# Fitting a nanobody to a WYL domain-containing protein

This site on a WYL domain-containing protein posed a mixed chemical problem. Its aromatic rings offered nonpolar surface to cover, but they lay among acidic side chains and backbone groups that are costly to bury without polar partners.

Target sequence: MEHEYSKREVCSPQIPQKELKFDDYFSTDIIHLKAIFPKSEKYRLIEEFGIDCYYVTDDGNLLFEWDFASYSNMQSWVFSFGDKVIVLEPLKLCKNRKQQAENIAKKETEYDI

Starting nanobody: QVQLVESGGGSVQAGGSLRLSCAASGSVYIIFFMGWFRQAPGKEREGVAALRVGSVSTYYADSVKGRFTVSLDNAKNTVYLQMNSLKPEDTALYYCAATTRYTDDVLDPSKYAYWGQGTQVTVSA

In silico complex, binder last:
């Protein structure tokens, strides 16, 4: 039974901020994903994680939270949803996704004449 | 869903070595722990060795410490069990298992949701 969590940074200021969770400062092994998925992804999330992985938001979207063992695995899994997912935590993932989206857009522009 | 396929079982004499392999496929990015379990005839399934994906953290039953080594090849999504100094008491059906959830009880088979079909290891005196 593990109760240690690292502090987490919030990615989007436009999403209502919840009160900071004061997890155990020394919990560095757990990689916590917090993200918003459209309701159209519900059954994929349930199939992979079970019904306890999300809460339904007021607008009918899915607030997903899950602890991952590997950052690279979490990142790869999140990227498989393309632009359908909004990542709230961790901030590193938000930055990586933004950078990759900018890089992709730049490459597509370089081929336009 | 996660699919697990074991290989590498066989017969060896006491003191010999074997290496088991377990290839994972399907929803592999969500795996938290991968582990090896074994069941001898008439006995309960018991944890042998496990690791946390993406870390150096490994876990061993006392009966195999110093003789068995668990490792992961991330590129192939394959976990290995190197078994050295094998004893007749190691004779069992060996299973690969995976879970997507954190647990403190890493060698407890009840914490694992996905299981392979098993591979037989037989150690003769």
């Amino acid at each position: 039974m593990e109760h240690e969590y690292s502090k987490r940074e919030v990615c989007s200021p436009q999403i209502p901020q919840k009160e900071l969770k004061f997890d155990d400062y020394f919990s560095t092994d757990i990689i916590h994903l917090k993200a918003i998925f459209p309701k159209s992804e519900k059954y994929r999330l349930i199939e992979e994680f079970g019904i306890d992985c999300y809460y339904v938001t007021d607008d009918g979207n899915l607030l997903f939270e899950w602890d991952f063992a590997s950052y690279s695995n979490m990142q790869s899994w999140v990227f498989s949803f393309g632009d359908k997912v909004i990542v709230l935590e961790p901030l590193k993932l938000c930055k990586n996704r933004k950078q990759q989206a900018e890089n992709i857009a730049k490459k597509e522009t370089e081929y336009d004449i | 869903q996660v699919q697990l396929v074991e290989s590498g079982g066989g017969s060896v004499q006491a003191g010999g070595s074997l290496r088991l392999s377990c290839a994972a496929s399907g929803s592999v990015y969500i795996i938290f722990f991968m582990g090896w379990f074994r069941q001898a005839p008439g006995k309960e399934r018991e944890g042998v060795a496990a690791l946390r994906v993406g870390s150096v953290s490994t876990y061993y039953a006392d009966s195999v410490k110093g003789r068995f080594t668990v490792s992961l090849d991330n590129a192939k999504n394959t976990v290995y069990l190197q078994m050295n100094s094998l004893k007749p008491e190691d004779t069992a059906l060996y299973y690969c298992a995976a879970t997507t959830r954190y647990t403190d009880d890493v060698l407890d088979p009840s914490k694992y949701a996905y299981w392979g079909q098993g591979t037989q290891v037989t150690v003769s005196a």

All structures and binding effects were predicted computationally rather than measured. Numbering runs sequentially along each chain and follows no antibody scheme.

At the start, the binder's CDR1 loop supplied much of the packing through Tyr29, Ile30 and Phe32. Arg52 in CDR2 hydrogen-bonded to the target's backbone, while Thr100 and Arg101 in CDR3 met target Trp66. Each design was made from, and compared with, the baseline, meaning the best design so far.

## CDR1 and the target's tryptophans

Leucine in place of Tyr29 in CDR1 was worth a look, because it greatly impaired predicted binding. The tyrosine had rested against target Asn73, Ser76 and Trp77, and the variant could not be placed reliably. The starting interface may have depended on that broad ring, which was retained.

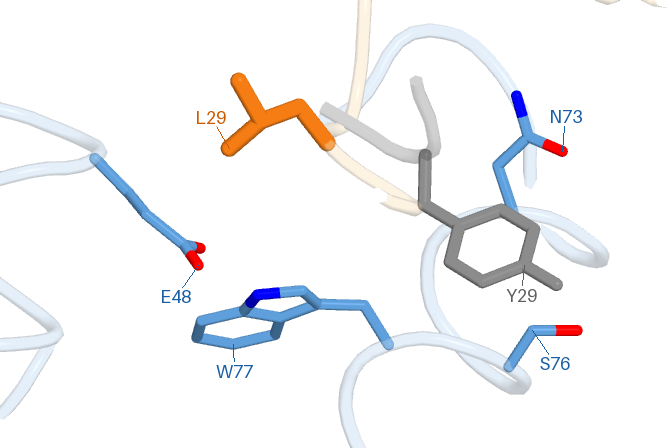
Leucine (orange) in place of Tyr29 (gray), overlaid on the earlier pose, with target Asn73, Ser76 and Trp77 (blue). Only one of the repeated predictions is pictured each time, with dashes for its possible hydrogen bonds; the discussion ignores those that don't recur across predictions.

The binder bearing glycine in place of Val28, threonine in place of Ile31 and alanine in place of Arg101 fell far below the baseline in the predictions. The two CDR1 residues had only grazed the target, whereas Arg101 had lain against target Trp66. Losing that packing or loosening the loop with glycine could have hurt, but no dependable pose emerged.

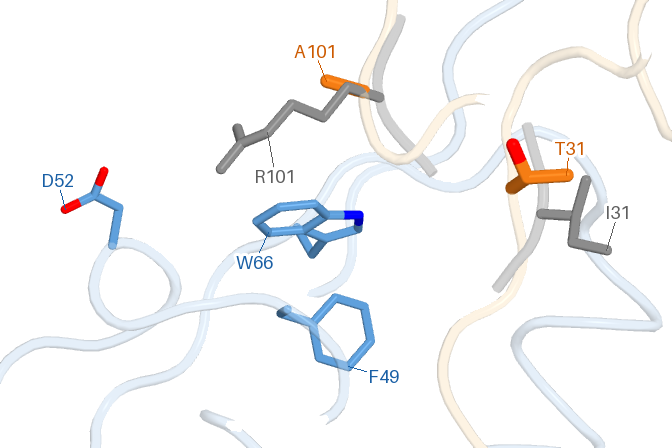
Threonine in place of Ile31 and alanine in place of Arg101, overlaid on the earlier pose near target Phe49, Asp52 and Trp66.

## CDR3 and the target's strand

With isoleucine in place of Tyr102 in CDR3, the modelled binder appeared to underperform the baseline. Tyrosine had lacked a steady partner, and isoleucine gained packing against target Ile30, so the contacts did not explain the decline.

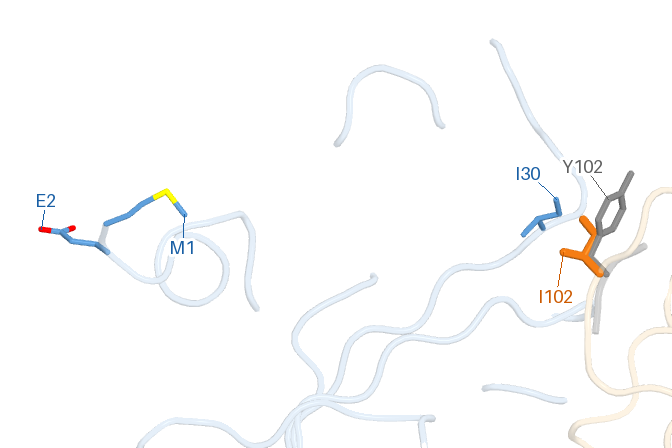
Isoleucine in place of Tyr102, with target Met1, Glu2 and Ile30.

A design with tryptophan in place of Phe32, tyrosine in place of Arg52 and alanine in place of Tyr102 merited a look, because it left predicted binding about the same. Trp32 added target Ile30 to its packing, Tyr52 traded backbone hydrogen bonds for contact with target Phe26, and Ala102 stayed unengaged. The pose shifted, giving CDR1 hydrogen bonds to target Glu48 but costing CDR3 its hold on target Trp66. Gains and losses may have cancelled, and the baseline stood.

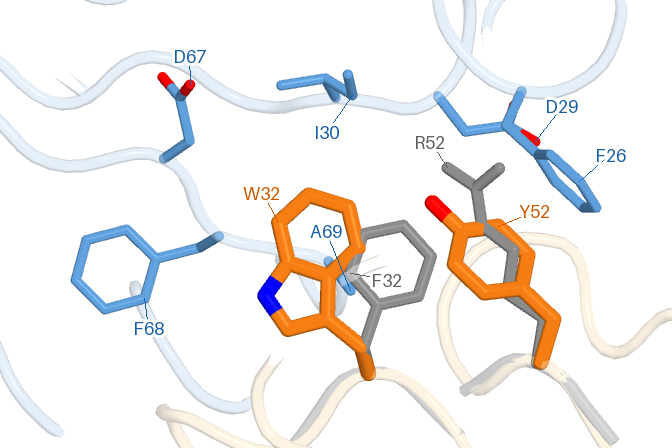
Tyrosine in place of Arg52 and tryptophan in place of Phe32 near target Phe26, Asp29 and Phe68, with the old binder overlaid on the new pose.

The binder bearing proline in place of Thr100 and arginine in place of Tyr102 was predicted to outperform the baseline, and both substitutions were carried forward. Pro100 kept the backbone hydrogen bond to target Trp66 and added packing against that residue and target Phe49. Arg102 reached target Ile30 and formed a salt bridge with target Asp67. Elsewhere, binder Ser27 and Tyr114 gained hydrogen bonds to target Glu48, and binder Arg101 to the backbone of target Phe49.

A nonpolar ring beside aromatics and a positive charge beside a carboxylate both made chemical sense, though neither substitution was tested alone.

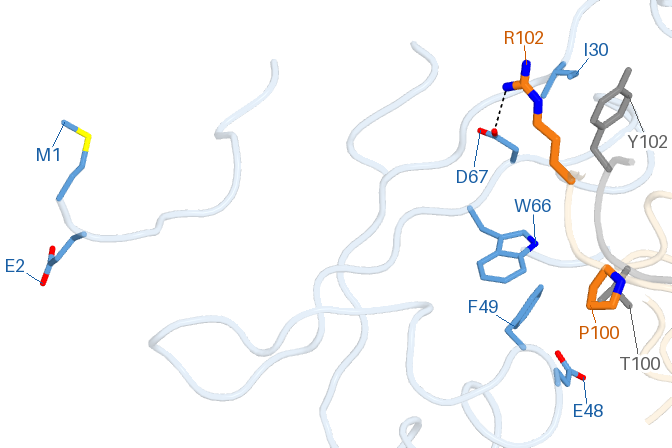
Arginine in place of Tyr102 and proline in place of Thr100, with target Ile30, Phe49, Trp66 and Asp67.

## The helical face and its surroundings

With leucine in place of Tyr29 on this new background, the binder appeared to outbind the baseline in the predictions, and it became the new baseline. Leucine met the same target residues as tyrosine: Asn73, Ser76 and Trp77. The contacts therefore did not explain why a previously damaging substitution now helped. Perhaps a better-anchored CDR3 let the smaller side chain settle in. A substitution's value can depend on the rest of the interface.

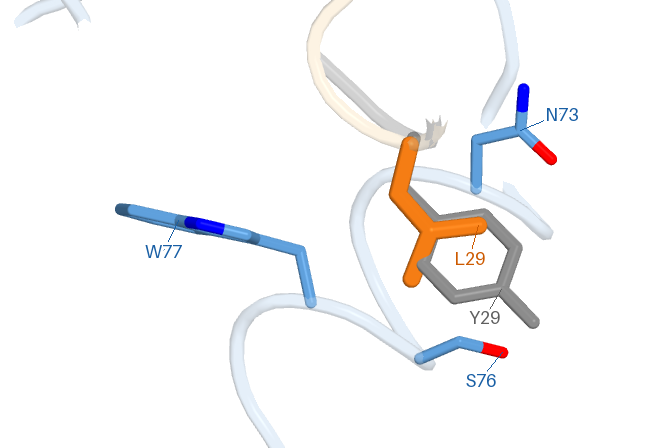
Leucine in place of Tyr29, with target Asn73, Ser76 and Trp77.

Combining serine in place of Ile30, valine in place of Pro100 and arginine in place of Tyr114 was instructive, because it severely impaired predicted binding. Binder Ser30 kept target Phe49 but lost Glu48 and Trp77. Val100 lost target Phe49 and the backbone bond to Trp66, while Arg114 had no steady partner. The pose shifted, plausibly because the nonpolar packing around the target's aromatics had thinned.

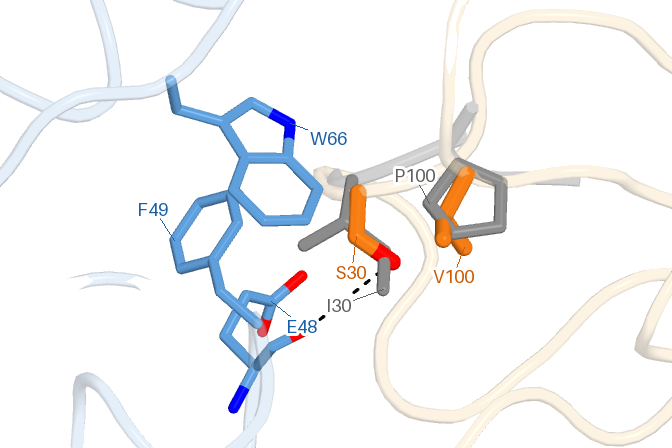
Serine in place of Ile30 and valine in place of Pro100 near target Glu48, Phe49 and Trp66, with the old binder overlaid on the new pose.

The binder bearing aspartate in place of Ile31 in CDR1 and asparagine in place of Val53 in CDR2 was computed to underperform the baseline by a wide margin. Both original residues had only brushed the target around Ala69, and the variant's pose was uncertain. These nonpolar side chains may have supported the loops themselves.

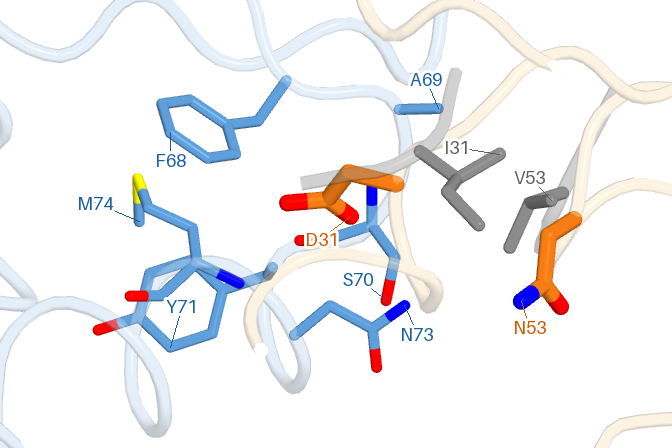
Aspartate in place of Ile31 and asparagine in place of Val53, overlaid on the earlier pose near target Ala69, Ser70 and Asn73.

With lysine in place of Ala113 in CDR3, the modelled binder appeared to match the baseline, and the substitution was not kept. Alanine had made no lasting contact, and lysine only skimmed target Glu47 and Glu48. Opposite charges that remain surrounded by water often gain little from being close.

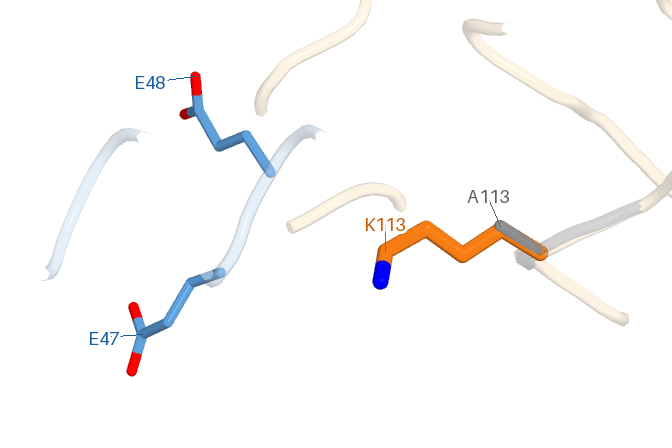
Lysine in place of Ala113, with target Glu47 and Glu48.

## The aromatic centre of the site

Leucine in place of Phe32 together with tyrosine in place of Arg101 deserved attention, because the pair sharply weakened predicted binding. Phe32 had covered target Ile30, Asp67, Phe68 and Ala69. Arg101 had combined a salt bridge to target Asp52, a hydrogen bond to the Phe49 backbone and packing on Trp66. No reliable pose remained, and either the lost ring or the lost charge could have been responsible.

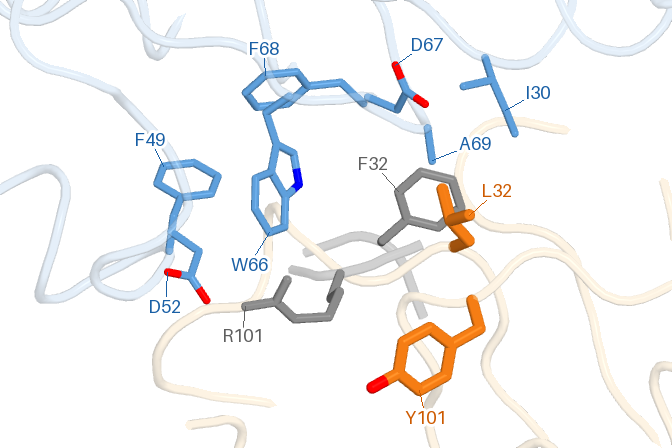
Leucine in place of Phe32 and tyrosine in place of Arg101, with target Phe49, Asp52, Trp66 and Phe68.

The binder bearing arginine in place of Ile30, tyrosine in place of Phe32 and asparagine in place of Arg102 greatly underperformed the baseline in the predictions. Its placement was unresolved, leaving only the old contacts as clues. The design put a charge where isoleucine had met target Phe49 and Trp77, added a hydroxyl to a packed ring, and removed the positive partner of target Asp67.

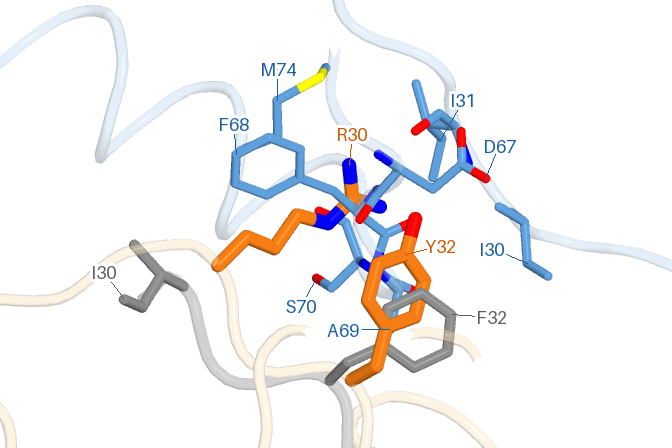
Arginine in place of binder Ile30 and tyrosine in place of Phe32, overlaid on the earlier pose near target Asp67, Phe68 and Ala69.

With isoleucine in place of Leu29 and arginine in place of Tyr114, the modelled binder appeared to fall far short of the baseline. Ile29 lost target Ser76 and Trp77 and scarcely reached Asn73, perhaps because isoleucine branches closer to the backbone than leucine does. Position 114 switched its hydrogen bond from the backbone of target Glu48 to that of Glu47, and binder Ser27 and Ile30 also let go of Glu48. Either substitution could have caused the drop.

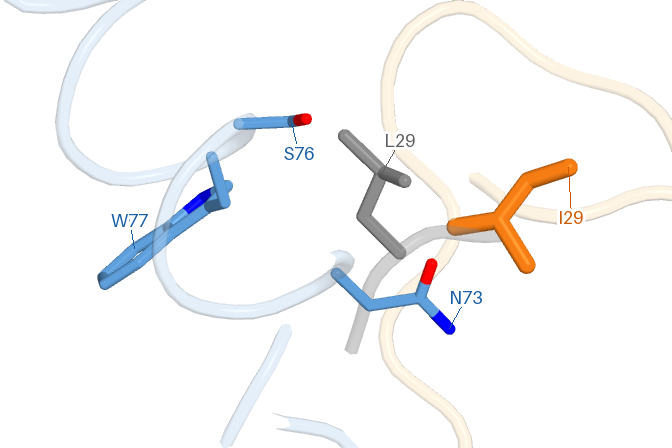
Isoleucine in place of Leu29, with target Asn73, Ser76 and Trp77.

Phenylalanine in place of Leu29 was worth examining, because it greatly impaired predicted binding on its own. The ring still lay against target Asn73, Ser76 and Trp77, so its partners offered no explanation. Together with the tyrosine comparison, this suggested that leucine fitted better than an aromatic ring once CDR3 had changed.

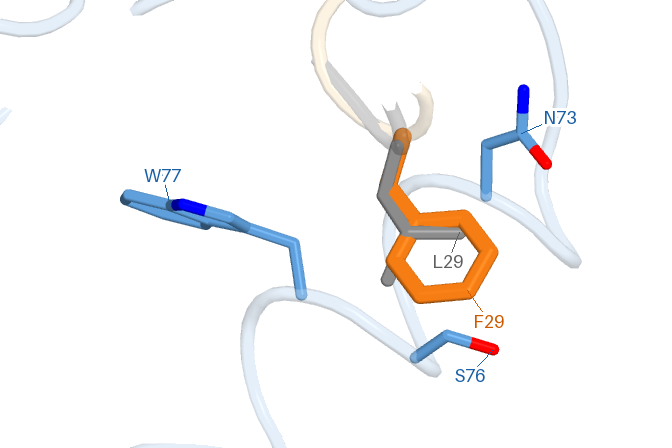
Phenylalanine in place of Leu29, with target Asn73, Ser76 and Trp77.

## CDR2, CDR3 and the target segment around Phe26

The binder bearing isoleucine in place of Arg52, aspartate in place of Ser57 and alanine in place of Val106 was predicted to outperform the baseline, and all three were carried forward. In CDR2, position 52 gave up a salt bridge with target Asp29 and contact with Ala69 to pack against target Phe26. Previously unengaged, position 57 now lay against target Phe26 and Ser27, hydrogen-bonding to that serine's side chain and backbone. In CDR3, Ala106 gained packing and a backbone hydrogen bond with target Tyr25.

Binder Phe32, Ser55 and Tyr59 also picked up contacts along this segment. The broader coverage probably outweighed the lost salt bridge, but the credit belonged to the three substitutions together.

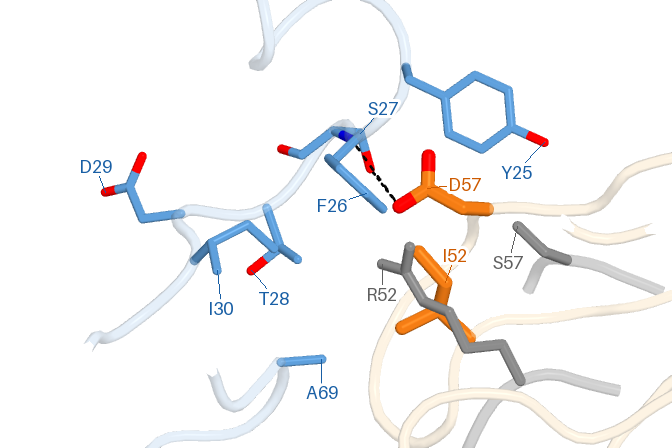
Isoleucine in place of Arg52 and aspartate in place of Ser57, with target Tyr25, Phe26, Ser27 and Asp29.

With asparagine in place of Pro100 and glutamine in place of Tyr114, the binder appeared to match the baseline in predicted binding, and neither was adopted. Asn100 no longer packed against target Trp66, but it kept the backbone bond there and the contact with target Phe49. It also bonded to the backbone of target Glu48, possibly compensating for the bond lost at position 114.

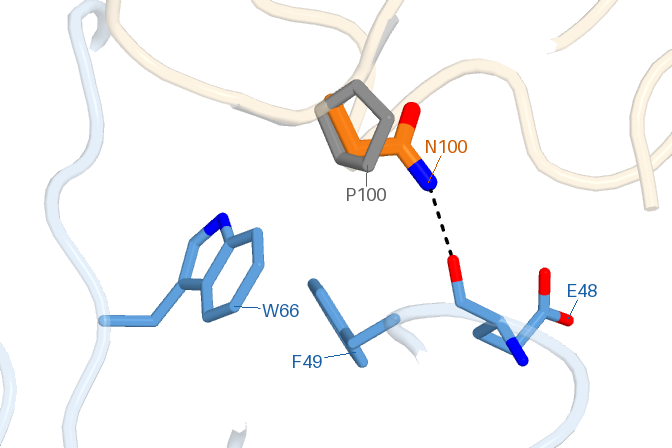
Asparagine in place of Pro100, with target Glu48, Phe49 and Trp66.

Lysine in place of Asp57 was informative, because it impaired predicted binding. The longer, positive side chain could not accept hydrogen bonds, and it lost target Phe26 and Ser27. Binder Ser55 also left target Thr28, while Tyr59 and Ala106 lost their bonds to target Tyr25. Aspartate therefore seemed to help hold this whole edge together.

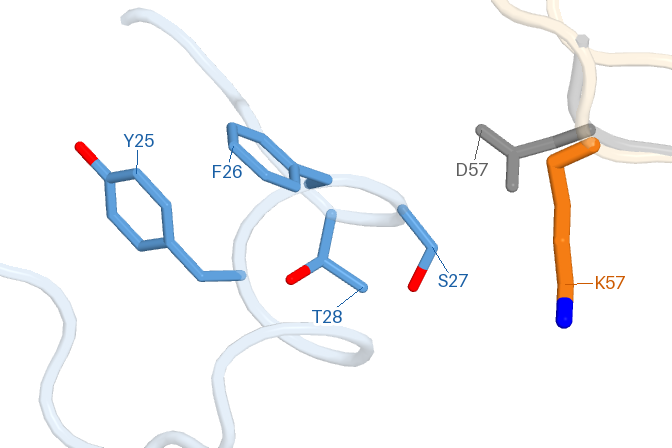
Lysine in place of Asp57, with target Tyr25, Phe26, Ser27 and Thr28.

The binder bearing glycine in place of Asp57, tyrosine in place of Arg102 and lysine in place of Asp104 trailed far behind the baseline in computed binding. Gly57 and Lys104 made no stable contact, and Tyr102 touched target Ile30 without replacing the salt bridge to target Asp67. The pose shifted, and binder Phe32 and Ile52 lost target Phe26. Removing polar anchors from both loops likely contributed.

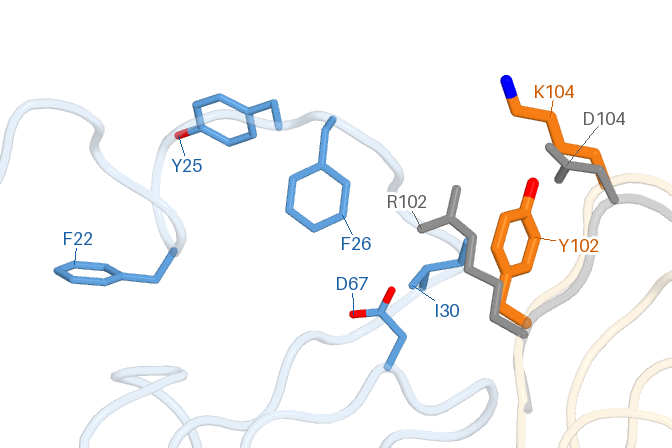
Tyrosine in place of Arg102 and lysine in place of Asp104, with target Tyr25, Phe26, Ile30 and Asp67.

With tyrosine in place of Val53, tyrosine in place of Arg101 and isoleucine in place of Thr103, the modelled binder appeared to underperform the baseline severely. Val53 and Thr103 had made only glancing contacts, whereas Arg101 had paired with target Asp52. No trustworthy pose emerged, as in the other designs that removed Arg101, although that residue was never changed alone.

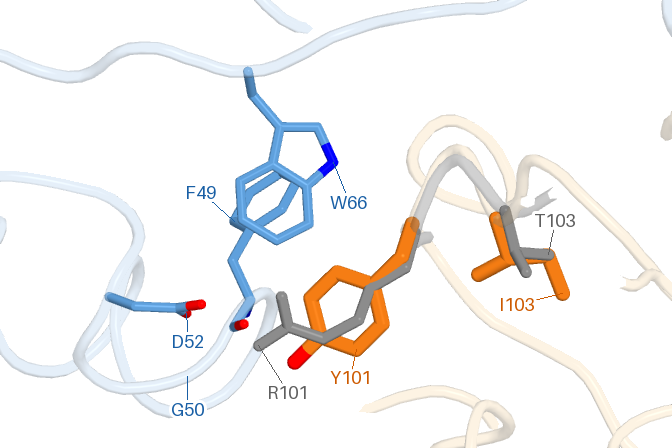
Tyrosine in place of Arg101 and isoleucine in place of Thr103, overlaid on the earlier pose near target Phe49, Asp52 and Trp66.

Phenylalanine in place of Thr103 in CDR3 was worth a look, because it weakened predicted binding. Threonine had lightly touched target Tyr25 and Phe26, but the ring found no steady partner. Binder Phe32 lost target Phe26, and Asp57 and Tyr59 lost hydrogen bonds to the target's backbone, suggesting that the added bulk disturbed nearby contacts.

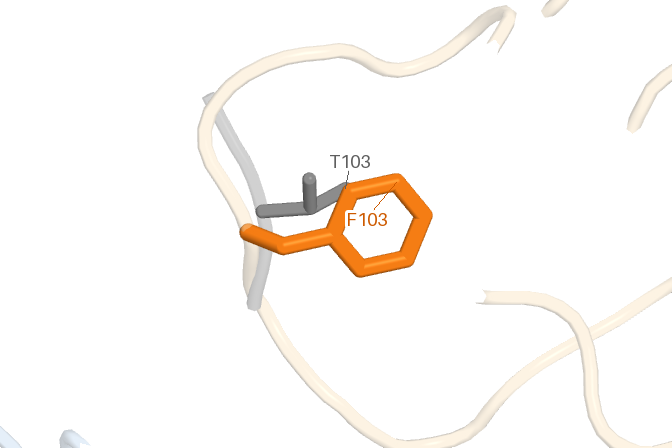
Phenylalanine in place of Thr103, with the old binder overlaid on the new pose.

## The interface as a whole

The best design carried Leu29, Ile52, Asp57, Pro100, Arg102 and Ala106. It was predicted to bind far better than the starting nanobody, and its interface was modelled with confidence.

Final sequence: QVQLVESGGGSVQAGGSLRLSCAASGSVLIIFFMGWFRQAPGKEREGVAALIVGSVDTYYADSVKGRFTVSLDNAKNTVYLQMNSLKPEDTALYYCAATPRRTDDALDPSKYAYWGQGTQVTVSA

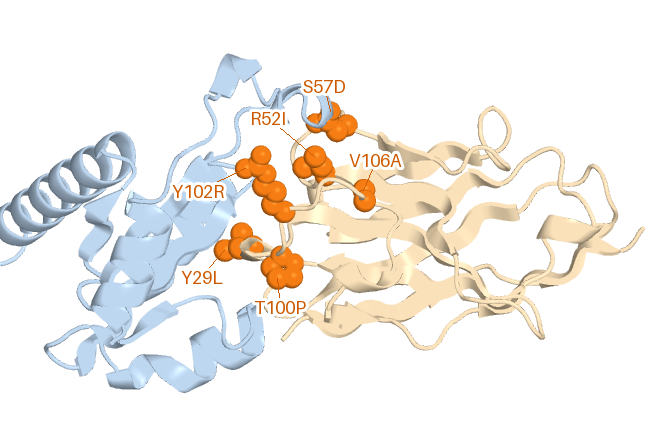
The final complex, with the target pale blue, the binder pale orange and the side chains that differ from the start as orange spheres.

The predictions favored nonpolar side chains on this target's aromatic rings: binder Leu29 and Ile30 around target Trp77 and Phe49, binder Phe32 across target Phe68 and Phe26, and binder Ile52 on target Phe26. Leucine was preferred at position 29 only after CDR3 had changed. Position 100 appeared to accept proline or, alongside Gln114, asparagine, both of which touched target Phe49 and kept the backbone bond to target Trp66.

Around that core, they favored charged residues with definite partners: binder Arg101 and Arg102 paired with target Asp52 and Asp67, and binder Asp57 hydrogen-bonded to target Ser27. A small residue at binder position 106 accompanied the approach to target Tyr25.

They disfavored an aromatic ring at binder position 29 in the later backgrounds, lysine at 57, isoleucine at 102 and phenylalanine at 103, along with combinations that made binder Ile30 or Ile31 polar or removed either CDR3 arginine. Positive charge placed loosely beside the target's acids, as at position 113, brought no predicted gain.